The target is a lipoyl-binding domain-containing protein from Lactobacillales.

Target sequence: MQKEVLFPKLSEKIENGVVISLRKEIGEEIHKGEVLYEVETDKAVHEIESTDCGTVLEFKVEEGDTVTVGDVIGTIDEDGVDKNGCKN

Starting minibinder sequence: GVSVEELEREAERLLRVYKDLPKDVRRLLKFTLALLRGGFRDASPRILEKVEEAAREFERKYPEYIDVRRSYERFRRSRRYRELLERARRRRRQ

Predicted starting complex, target first:
């Protein structure tokens, strides 16, 4: 079960940003609330937390890329993650 | 002096013409583009730090990319870069 991670609408005025860092490696587990990546916008640096538990399968962006709301950042695999260890 | 638009076009061209740039070279060009595309008031100390980190790795590991080095040196000498440095220094003092 693969899920696309999209760059979210952070506020009504924010349409794009620059990827500052990717905080996980391919194959690494991520849980809800962990920071997946950082994006800088005109207003601030935002630590973007995962809304899902899973394993990082792919990043479709690199550090330094400009991203726009709705762009696919990457994909995660929700299968195989211990559901009891995944909390909000 | 060299214009921001010329520096921007050059960085974009370098990213396009090289098929397999090393990650550190790509990061240098991409973060430099981010600074070039932003206005003076929108310049981020964080992105400037990323450019400087990438430049150190680039200079150490990839001296063979002469045109990338030349492009970065032109950026370093630009008024745009000097202004970004001054803004970054002010923010660190706060």
């Amino acid at each position: 079960m693969q899920k696309e991670v999209l760059f979210p609408k952070l506020s009504e005025k924010i349409e794009n940003g620059v990827v500052i860092s990717l905080r996980k490696e391919i194959g690494e587990e991520i849980h809800k609330g962990e920071v997946l990546y950082e994006v800088e916008t005109d207003k601030a640096v935002h630590e973007i937390e995962s809304t899902d538990c899973g394993t990082v399968l792919e990043f479709k962006v690199e550090e330094g890329d400009t991203v726009t709301v709705g762009d696919v950042i990457g994909t995660i695999d929700e299968d195989g993650v211990d559901k009891n260890g995944c909390k909000n | 002096g060299v214009s921001v638009e010329e520096l921007e076009r050059e960085a974009e061209r370098l990213l396009r013409v090289y098929k397999d740039l090393p990650k550190d070279v790509r990061r240098l060009l991409k973060f430099t583009l981010a600074l070039l595309r932003g206005g003076f008031r929108d310049a981020s100390p964080r992105i400037l730090e990323k450019v400087e980190e990438a430049a150190r790795e680039f200079e150490r590991k990839y001296p063979e990319y002469i045109d990338v080095r030349r492009s970065y040196e032109r950026f370093r000498r630009s008024r745009r870069y000097r202004e970004l440095l001054e803004r970054a220094r002010r923010r660190r003092r706060q």

All structures here are model-generated, and the binding effects are predicted from them rather than measured.

## Round 1

Claim: mutating binder Lys30 to Val and Arg46 to His improves on the starting design. Agree or disagree?

Result: Disagree; predicted binding is far worse. Lys30 forms salt bridges with target Glu62 and Asp65, and Arg46 with target Glu38. The variant cannot be placed reliably, plausibly because valine and mostly neutral histidine give up that charge pairing.

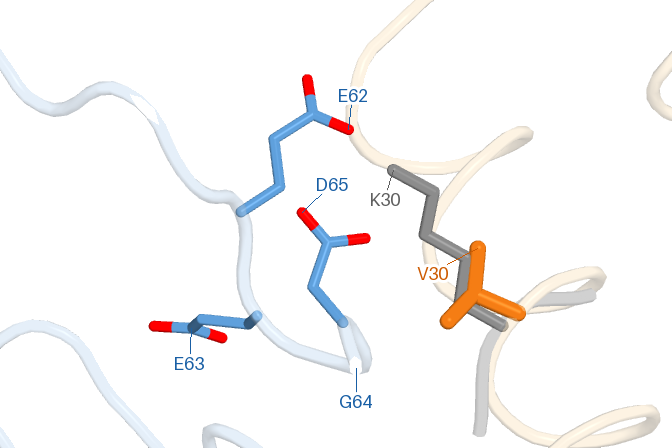
Lys30 to Val on the earlier pose near target Glu62 and Asp65, with the old side chain gray, the new orange and target residues blue. The close-ups each come from a single predicted structure, whose polar contacts are dashed; the text counts only contacts that most of the models share.

## Round 2

Only variants that improve binding fit the budget. Does binder Arg27 to Ala with Phe31 to Ile qualify?

Result: It doesn't; predicted binding drops sharply. Arg27 pairs with target Glu63, while Phe31 rests against target Val18, Ile20, Glu63 and Gly64. Losing both charge and ring may explain why no dependable arrangement emerges.

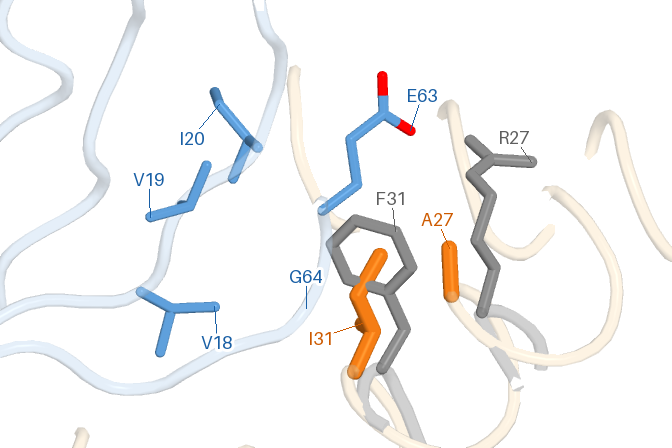
Arg27 to Ala and Phe31 to Ile near target Val18, Ile20 and Glu63.

## Round 3

Does Ala34 to Asp with Ile47 to Leu weaken the binder?

Result: Yes, it is predicted to be much weaker. Both original residues touch target Val18, and Ile47 also meets target Ile20 and Glu40. The variant's placement is uncertain. A carboxylate beside nonpolar valine is a likely cost, though leucine's different shape could also matter.

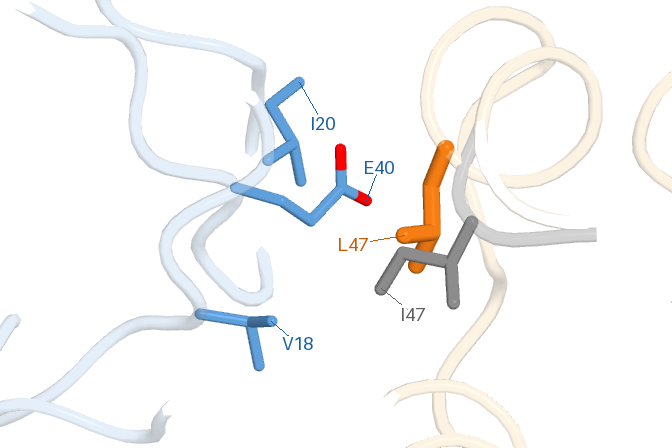
Ile47 to Leu near target Val18, Ile20 and Glu40.

## Round 4

Can a binder with Arg26 to Lys and Phe31 to Trp out-bind the current lead?

Result: No, it falls far short in the prediction. Lysine keeps the charge that pairs with target Glu62, and tryptophan remains aromatic, yet the model finds no convincing fit. Lysine may lack reach, or the larger ring may crowd target Val18 and Ile20.

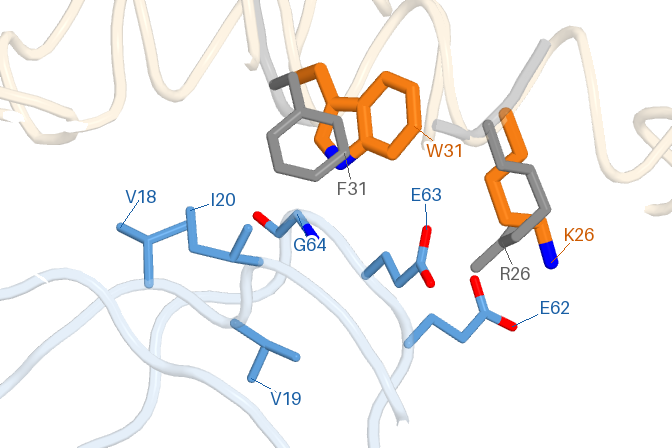
Arg26 to Lys and Phe31 to Trp near target Val18, Ile20 and Glu62.

## Round 5

Is a binder with Leu14 to Ile and Arg41 to Tyr worse than the current lead?

Result: No, it is predicted to be better, and both mutations carry forward. Neither original residue touches the target steadily, nor does Ile14, but Tyr41 makes a backbone hydrogen bond to target Asp42. Binder Arg26 also settles against target Glu62, while binder Arg46 loses target Glu38 and binder Ile47 loses target Ile20. The start of the third helix may sit better, though neither mutation is tested alone.

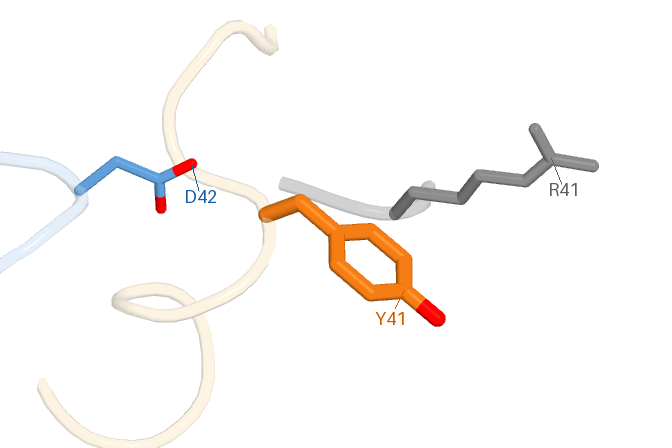
Arg41 to Tyr near target Asp42, with the old binder overlaid on the new pose.

## Round 6

True or false: a binder with Arg27 to Ile and Arg46 to Ile would outperform the current lead.

Result: False, it is expected to underperform badly. Ile27 still touches target Glu63, and Ile46 lies against target Ile20 and Val45, but the arginines' salt bridges to target Glu63 and Glu40 vanish. Nonpolar contact seems a poor substitute for charge pairing here.

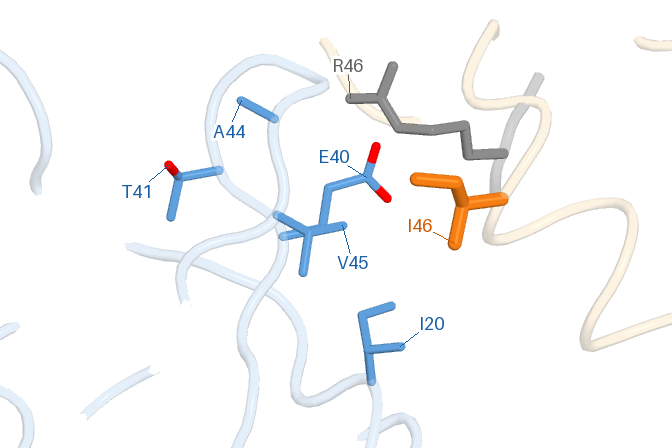
Arg46 to Ile near target Ile20, Glu40 and Val45.

## Round 7

Claim: Phe40 to Asn with Ile47 to Arg makes a better binder than the current lead. Agree or disagree?

Result: Disagree; modelled binding is far worse. Phe40, in a loop, covers target Gly17 and Val18, whereas Asn40 makes no lasting contact. Binder Phe31 also loses target Val18. Arg47 gains a salt bridge to target Glu40, apparently too little to offset the lost packing.

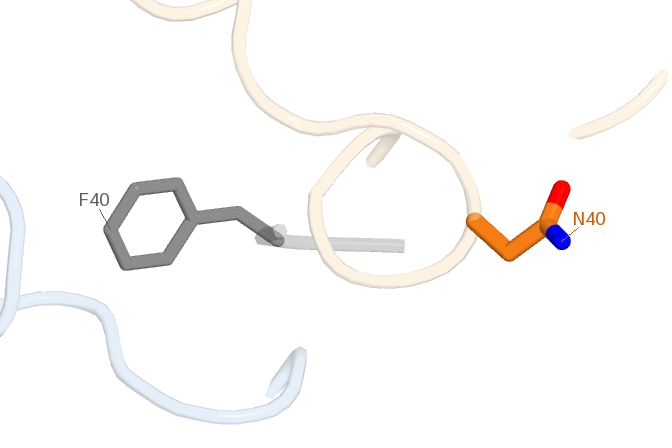
Phe40 to Asn, with the old binder overlaid on the new pose and no target residue close enough to draw.

## Round 8

If only improvements are funded, does binder Arg26 to Pro with Phe31 to Tyr qualify?

Result: It doesn't; computed binding falls steeply, with no trustworthy placement. Proline cannot form the salt bridge to target Glu62 and may distort the second helix. Tyrosine adds a hydroxyl that may fit poorly near target Val18 and Ile20.

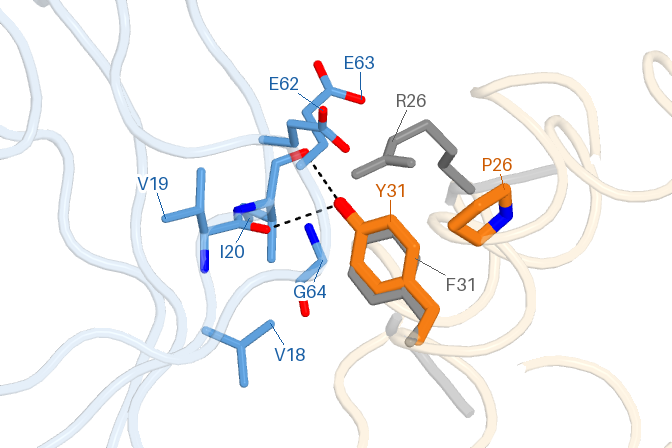
Arg26 to Pro and Phe31 to Tyr near target Val18, Ile20 and Glu62.

## Round 9

Does Lys30 to Asn with Phe31 to Arg make the binder weaker?

Result: Yes, far weaker by prediction, and its position is unresolved. Short, neutral asparagine cannot reproduce the salt bridges to target Glu62 and Asp65, and charged arginine probably suits the nonpolar patch under binder Phe31 poorly.

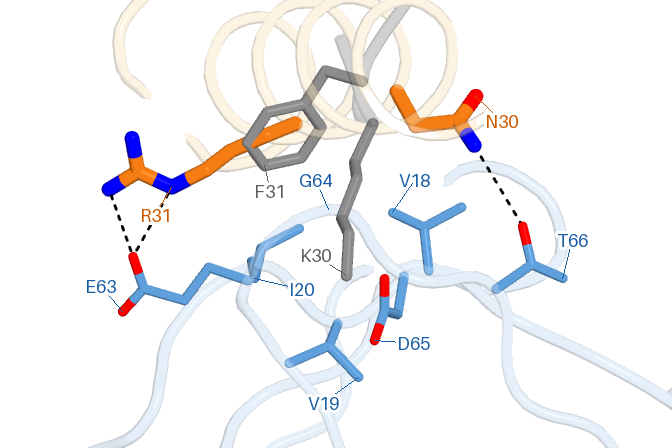
Lys30 to Asn and Phe31 to Arg near target Val18, Ile20 and Asp65.

## Round 10

Can a binder carrying Arg27 to Tyr and Phe40 to His out-bind the current lead?

Result: No, it is predicted to fall far short, and no clear binding mode appears. Tyrosine lacks the charge that pairs with target Glu63. Histidine, more polar than phenylalanine, may cover target Gly17 and Val18 less well.

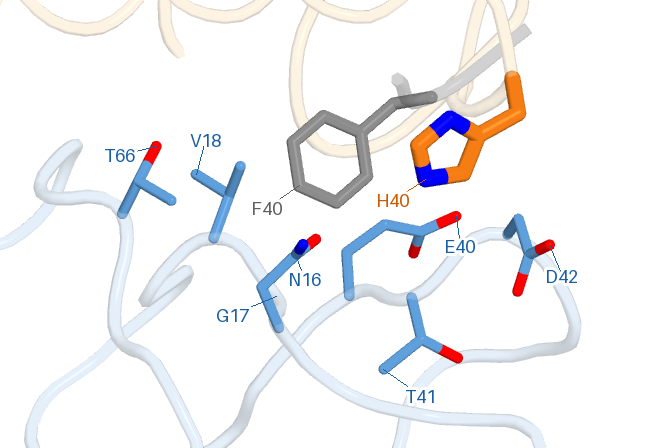
Phe40 to His near target Asn16, Gly17 and Val18.

## Round 11

Is a binder with Arg27 to Tyr and Tyr41 to Phe worse than the current lead?

Result: Yes, far worse in the model, which cannot settle its placement. Phenylalanine could in principle keep the backbone hydrogen bond to target Asp42, so losing the salt bridge to target Glu63 is the likelier cause, though unproven.

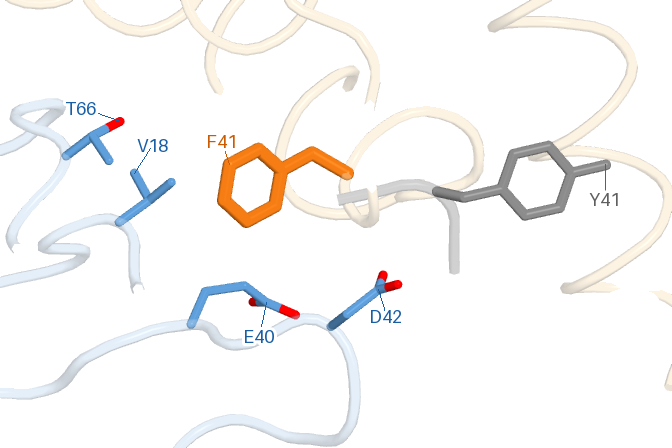
Tyr41 to Phe on the earlier pose, near target Val18, Glu40 and Asp42.

## Round 12

True or false: a binder with Lys30 to Tyr and Phe40 to Glu would outperform the current lead.

Result: False, it is expected to do much worse, with no reliable docking. The mutations remove a positive partner for target Glu62 and Asp65 and the ring over target Val18. The acidic target surface may also repel the added glutamate.

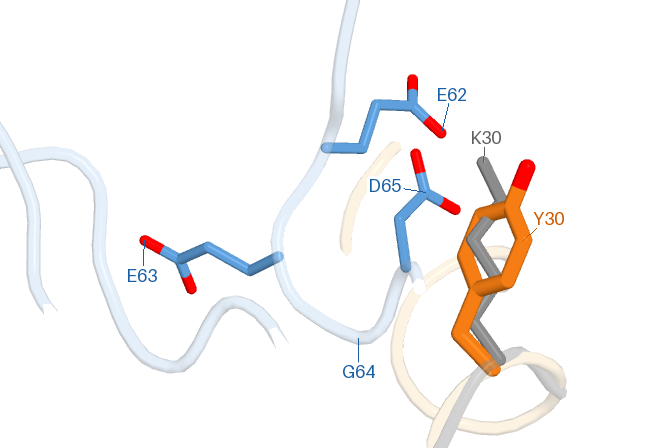
Lys30 to Tyr on the earlier pose, near target Glu62 and Asp65.

## Round 13

Claim: Ala34 to Val with Lys50 to Arg makes a better binder than the current lead. Agree or disagree?

Result: Agree, it is predicted to bind better, and both mutations carry forward. Val34 keeps alanine's contact with target Val18 and offers more nonpolar surface. Lys50 only grazes target Ile20, whereas Arg50 lies against it and forms a salt bridge with target Glu40. Binder Arg46 adds a hydrogen bond to the backbone of target Thr41, and binder Asp42 now presses against target Asp42. Either mutation, or both, could supply the gain.

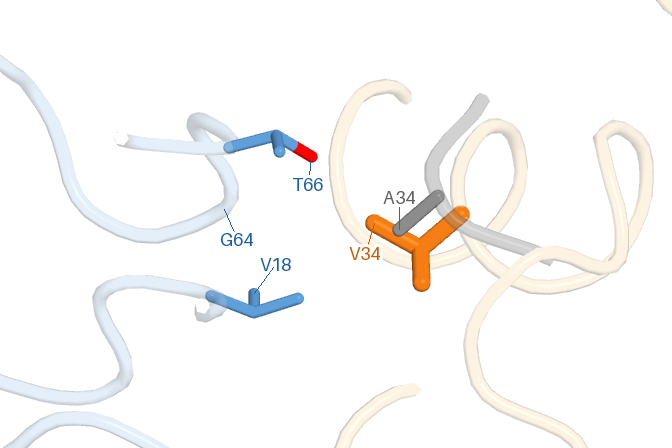
Ala34 to Val near target Val18, Gly64 and Thr66.

## Round 14

The budget covers only stronger binders. Does binder Val4 to Ala with Glu49 to Arg qualify?

Result: It doesn't; predicted binding goes far down. Neither position holds a target contact before or after, so direct contacts don't explain this. The effect may be indirect: binder Asp42, Ala43 and Arg46 each lose an interaction, although binder Ser44 gains a hydrogen bond to target Glu40.

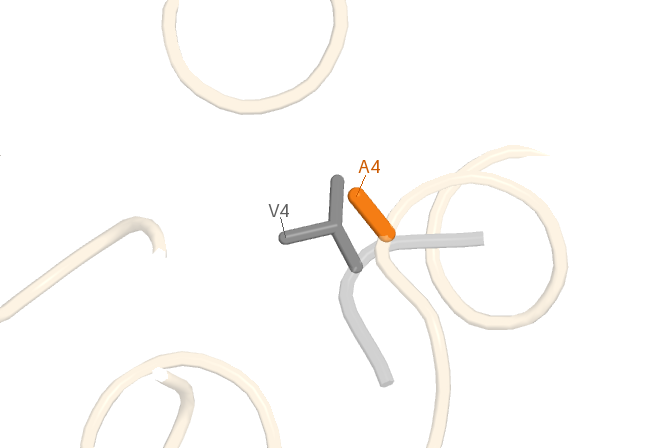
Val4 to Ala, with no target residue close enough to draw.

## Round 15

Does Arg27 to Asn with Val34 to Asn weaken the binder?

Result: Yes, greatly, according to the prediction, and the bound geometry is in doubt. Asn27 cannot form a salt bridge with target Glu63, while Asn34 would present a polar amide to nonpolar target Val18. Both could contribute.

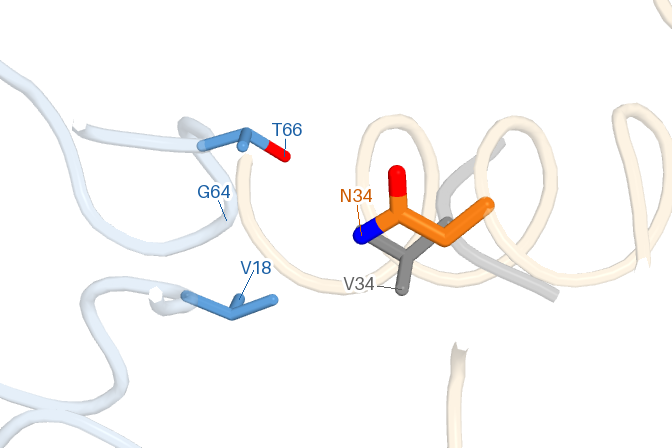
Val34 to Asn on the earlier pose, near target Val18, Gly64 and Thr66.

## Round 16

Can a binder with Asp42 to Glu and Ala43 to Gly out-bind the current lead?

Result: No, its predicted binding falls short. Both original residues make backbone hydrogen bonds to target Asp42, despite the like charges of the aspartates, and Ala43 touches target Glu40. Neither replacement stays in contact, and the binder shifts, taking its Phe31 and Phe40 off target Val18. Flexible glycine may loosen the start of the helix.

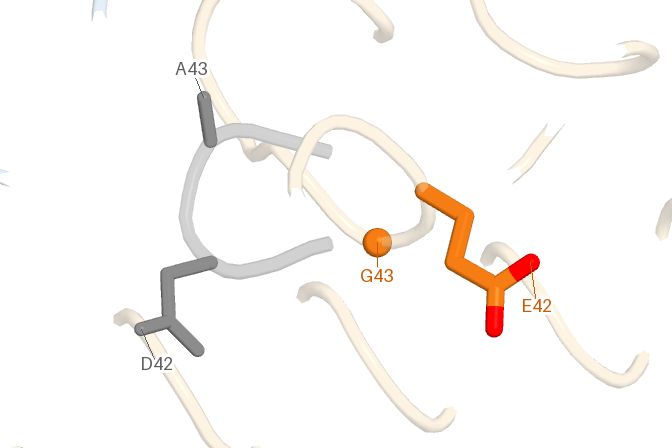
Asp42 to Glu and Ala43 to Gly, with the old binder overlaid on the new pose and no target residue close enough to draw.

## Round 17

Is a binder with Arg27 to Phe and Arg46 to Ile worse than the current lead?

Result: Yes, it is computed to be far worse. In a shifted pose, Phe27 touches target Glu63, and Ile46 meets target Ile20, Glu40 and Val45. This packing apparently cannot replace the arginines' salt bridges and the hydrogen bond to target Thr41.

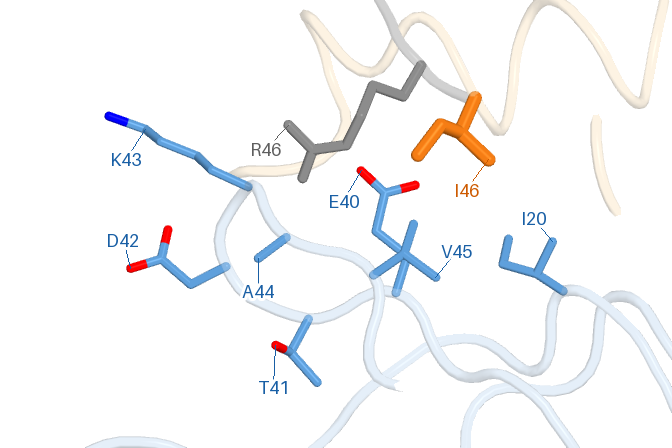
Arg46 to Ile near target Ile20, Glu40, Thr41 and Val45.

## Round 18

True or false: a binder with Arg26 to Gln and Arg50 to Gln would outperform the current lead.

Result: False, it is predicted to trail by a wide margin, without a well-defined complex. Glutamine can form hydrogen bonds but is neutral, which suggests that charge pairing with target Glu62, Glu40 or both matters.

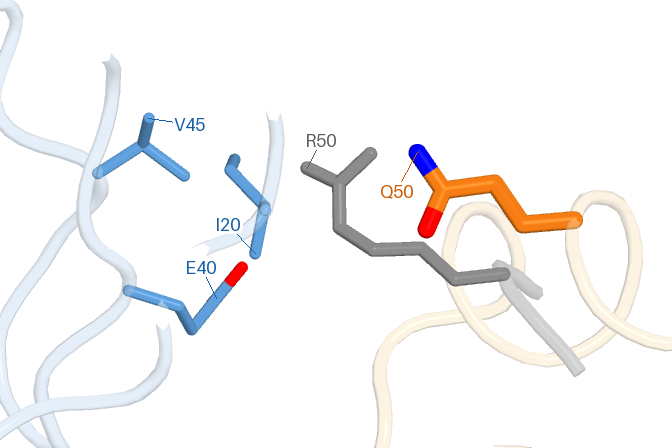
Arg50 to Gln on the earlier pose, near target Ile20, Glu40 and Val45.

## Round 19

Claim: Arg46 to Gln with Arg50 to Lys makes a better binder than the current lead. Agree or disagree?

Result: Disagree; it is predicted to bind worse. Gln46 touches target Glu40 and Val45, and Lys50 stays on target Ile20, but neither keeps a salt bridge to target Glu40. The binder shifts, and its Phe40 leaves target Gly17, Val18 and Thr66. Since lysine is also positive, arginine's reach may matter alongside its charge.

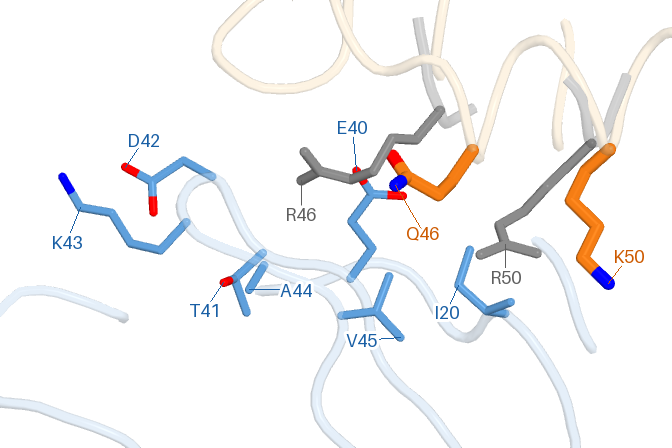
Arg46 to Gln and Arg50 to Lys near target Ile20, Glu40 and Val45.

## What the predictions favor

The best design comes from round 13 and is predicted to bind far better than the start. It carries Leu14 to Ile, Ala34 to Val, Arg41 to Tyr and Lys50 to Arg.

Final sequence: GVSVEELEREAERILRVYKDLPKDVRRLLKFTLVLLRGGFYDASPRILERVEEAAREFERKYPEYIDVRRSYERFRRSRRYRELLERARRRRRQ

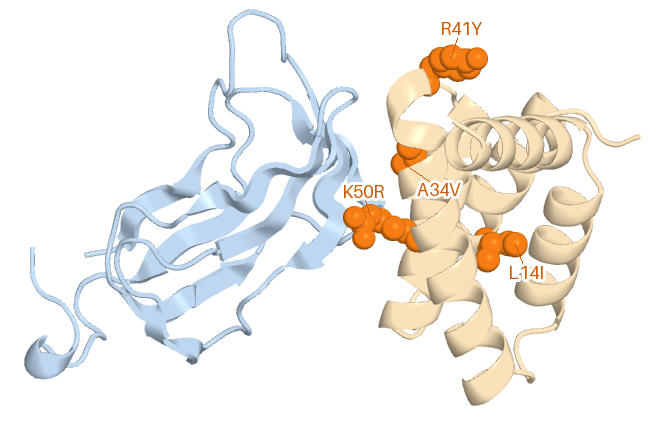
The final complex, with the target pale blue, the binder pale orange and side chains that differ from the start as orange spheres.

Because mutations come in pairs, preferences at single positions are inferences. The predictions favor long, positive binder side chains opposite the target's acids: Arg26, Arg27 and Lys30 facing target Glu62, Glu63 and Asp65, and Arg46 and Arg50 facing target Glu40. They also favor nonpolar cover around target Val18 from binder Phe31, Val34 and Phe40, with binder Tyr41, Asp42 and Ala43 placed for backbone hydrogen bonds to target Asp42.

They disfavor neutralizing those positive residues, putting polar groups over the nonpolar patch, and introducing proline or glycine into the contacting helices. Even conservative swaps, or mutations away from the interface, can accompany large predicted losses.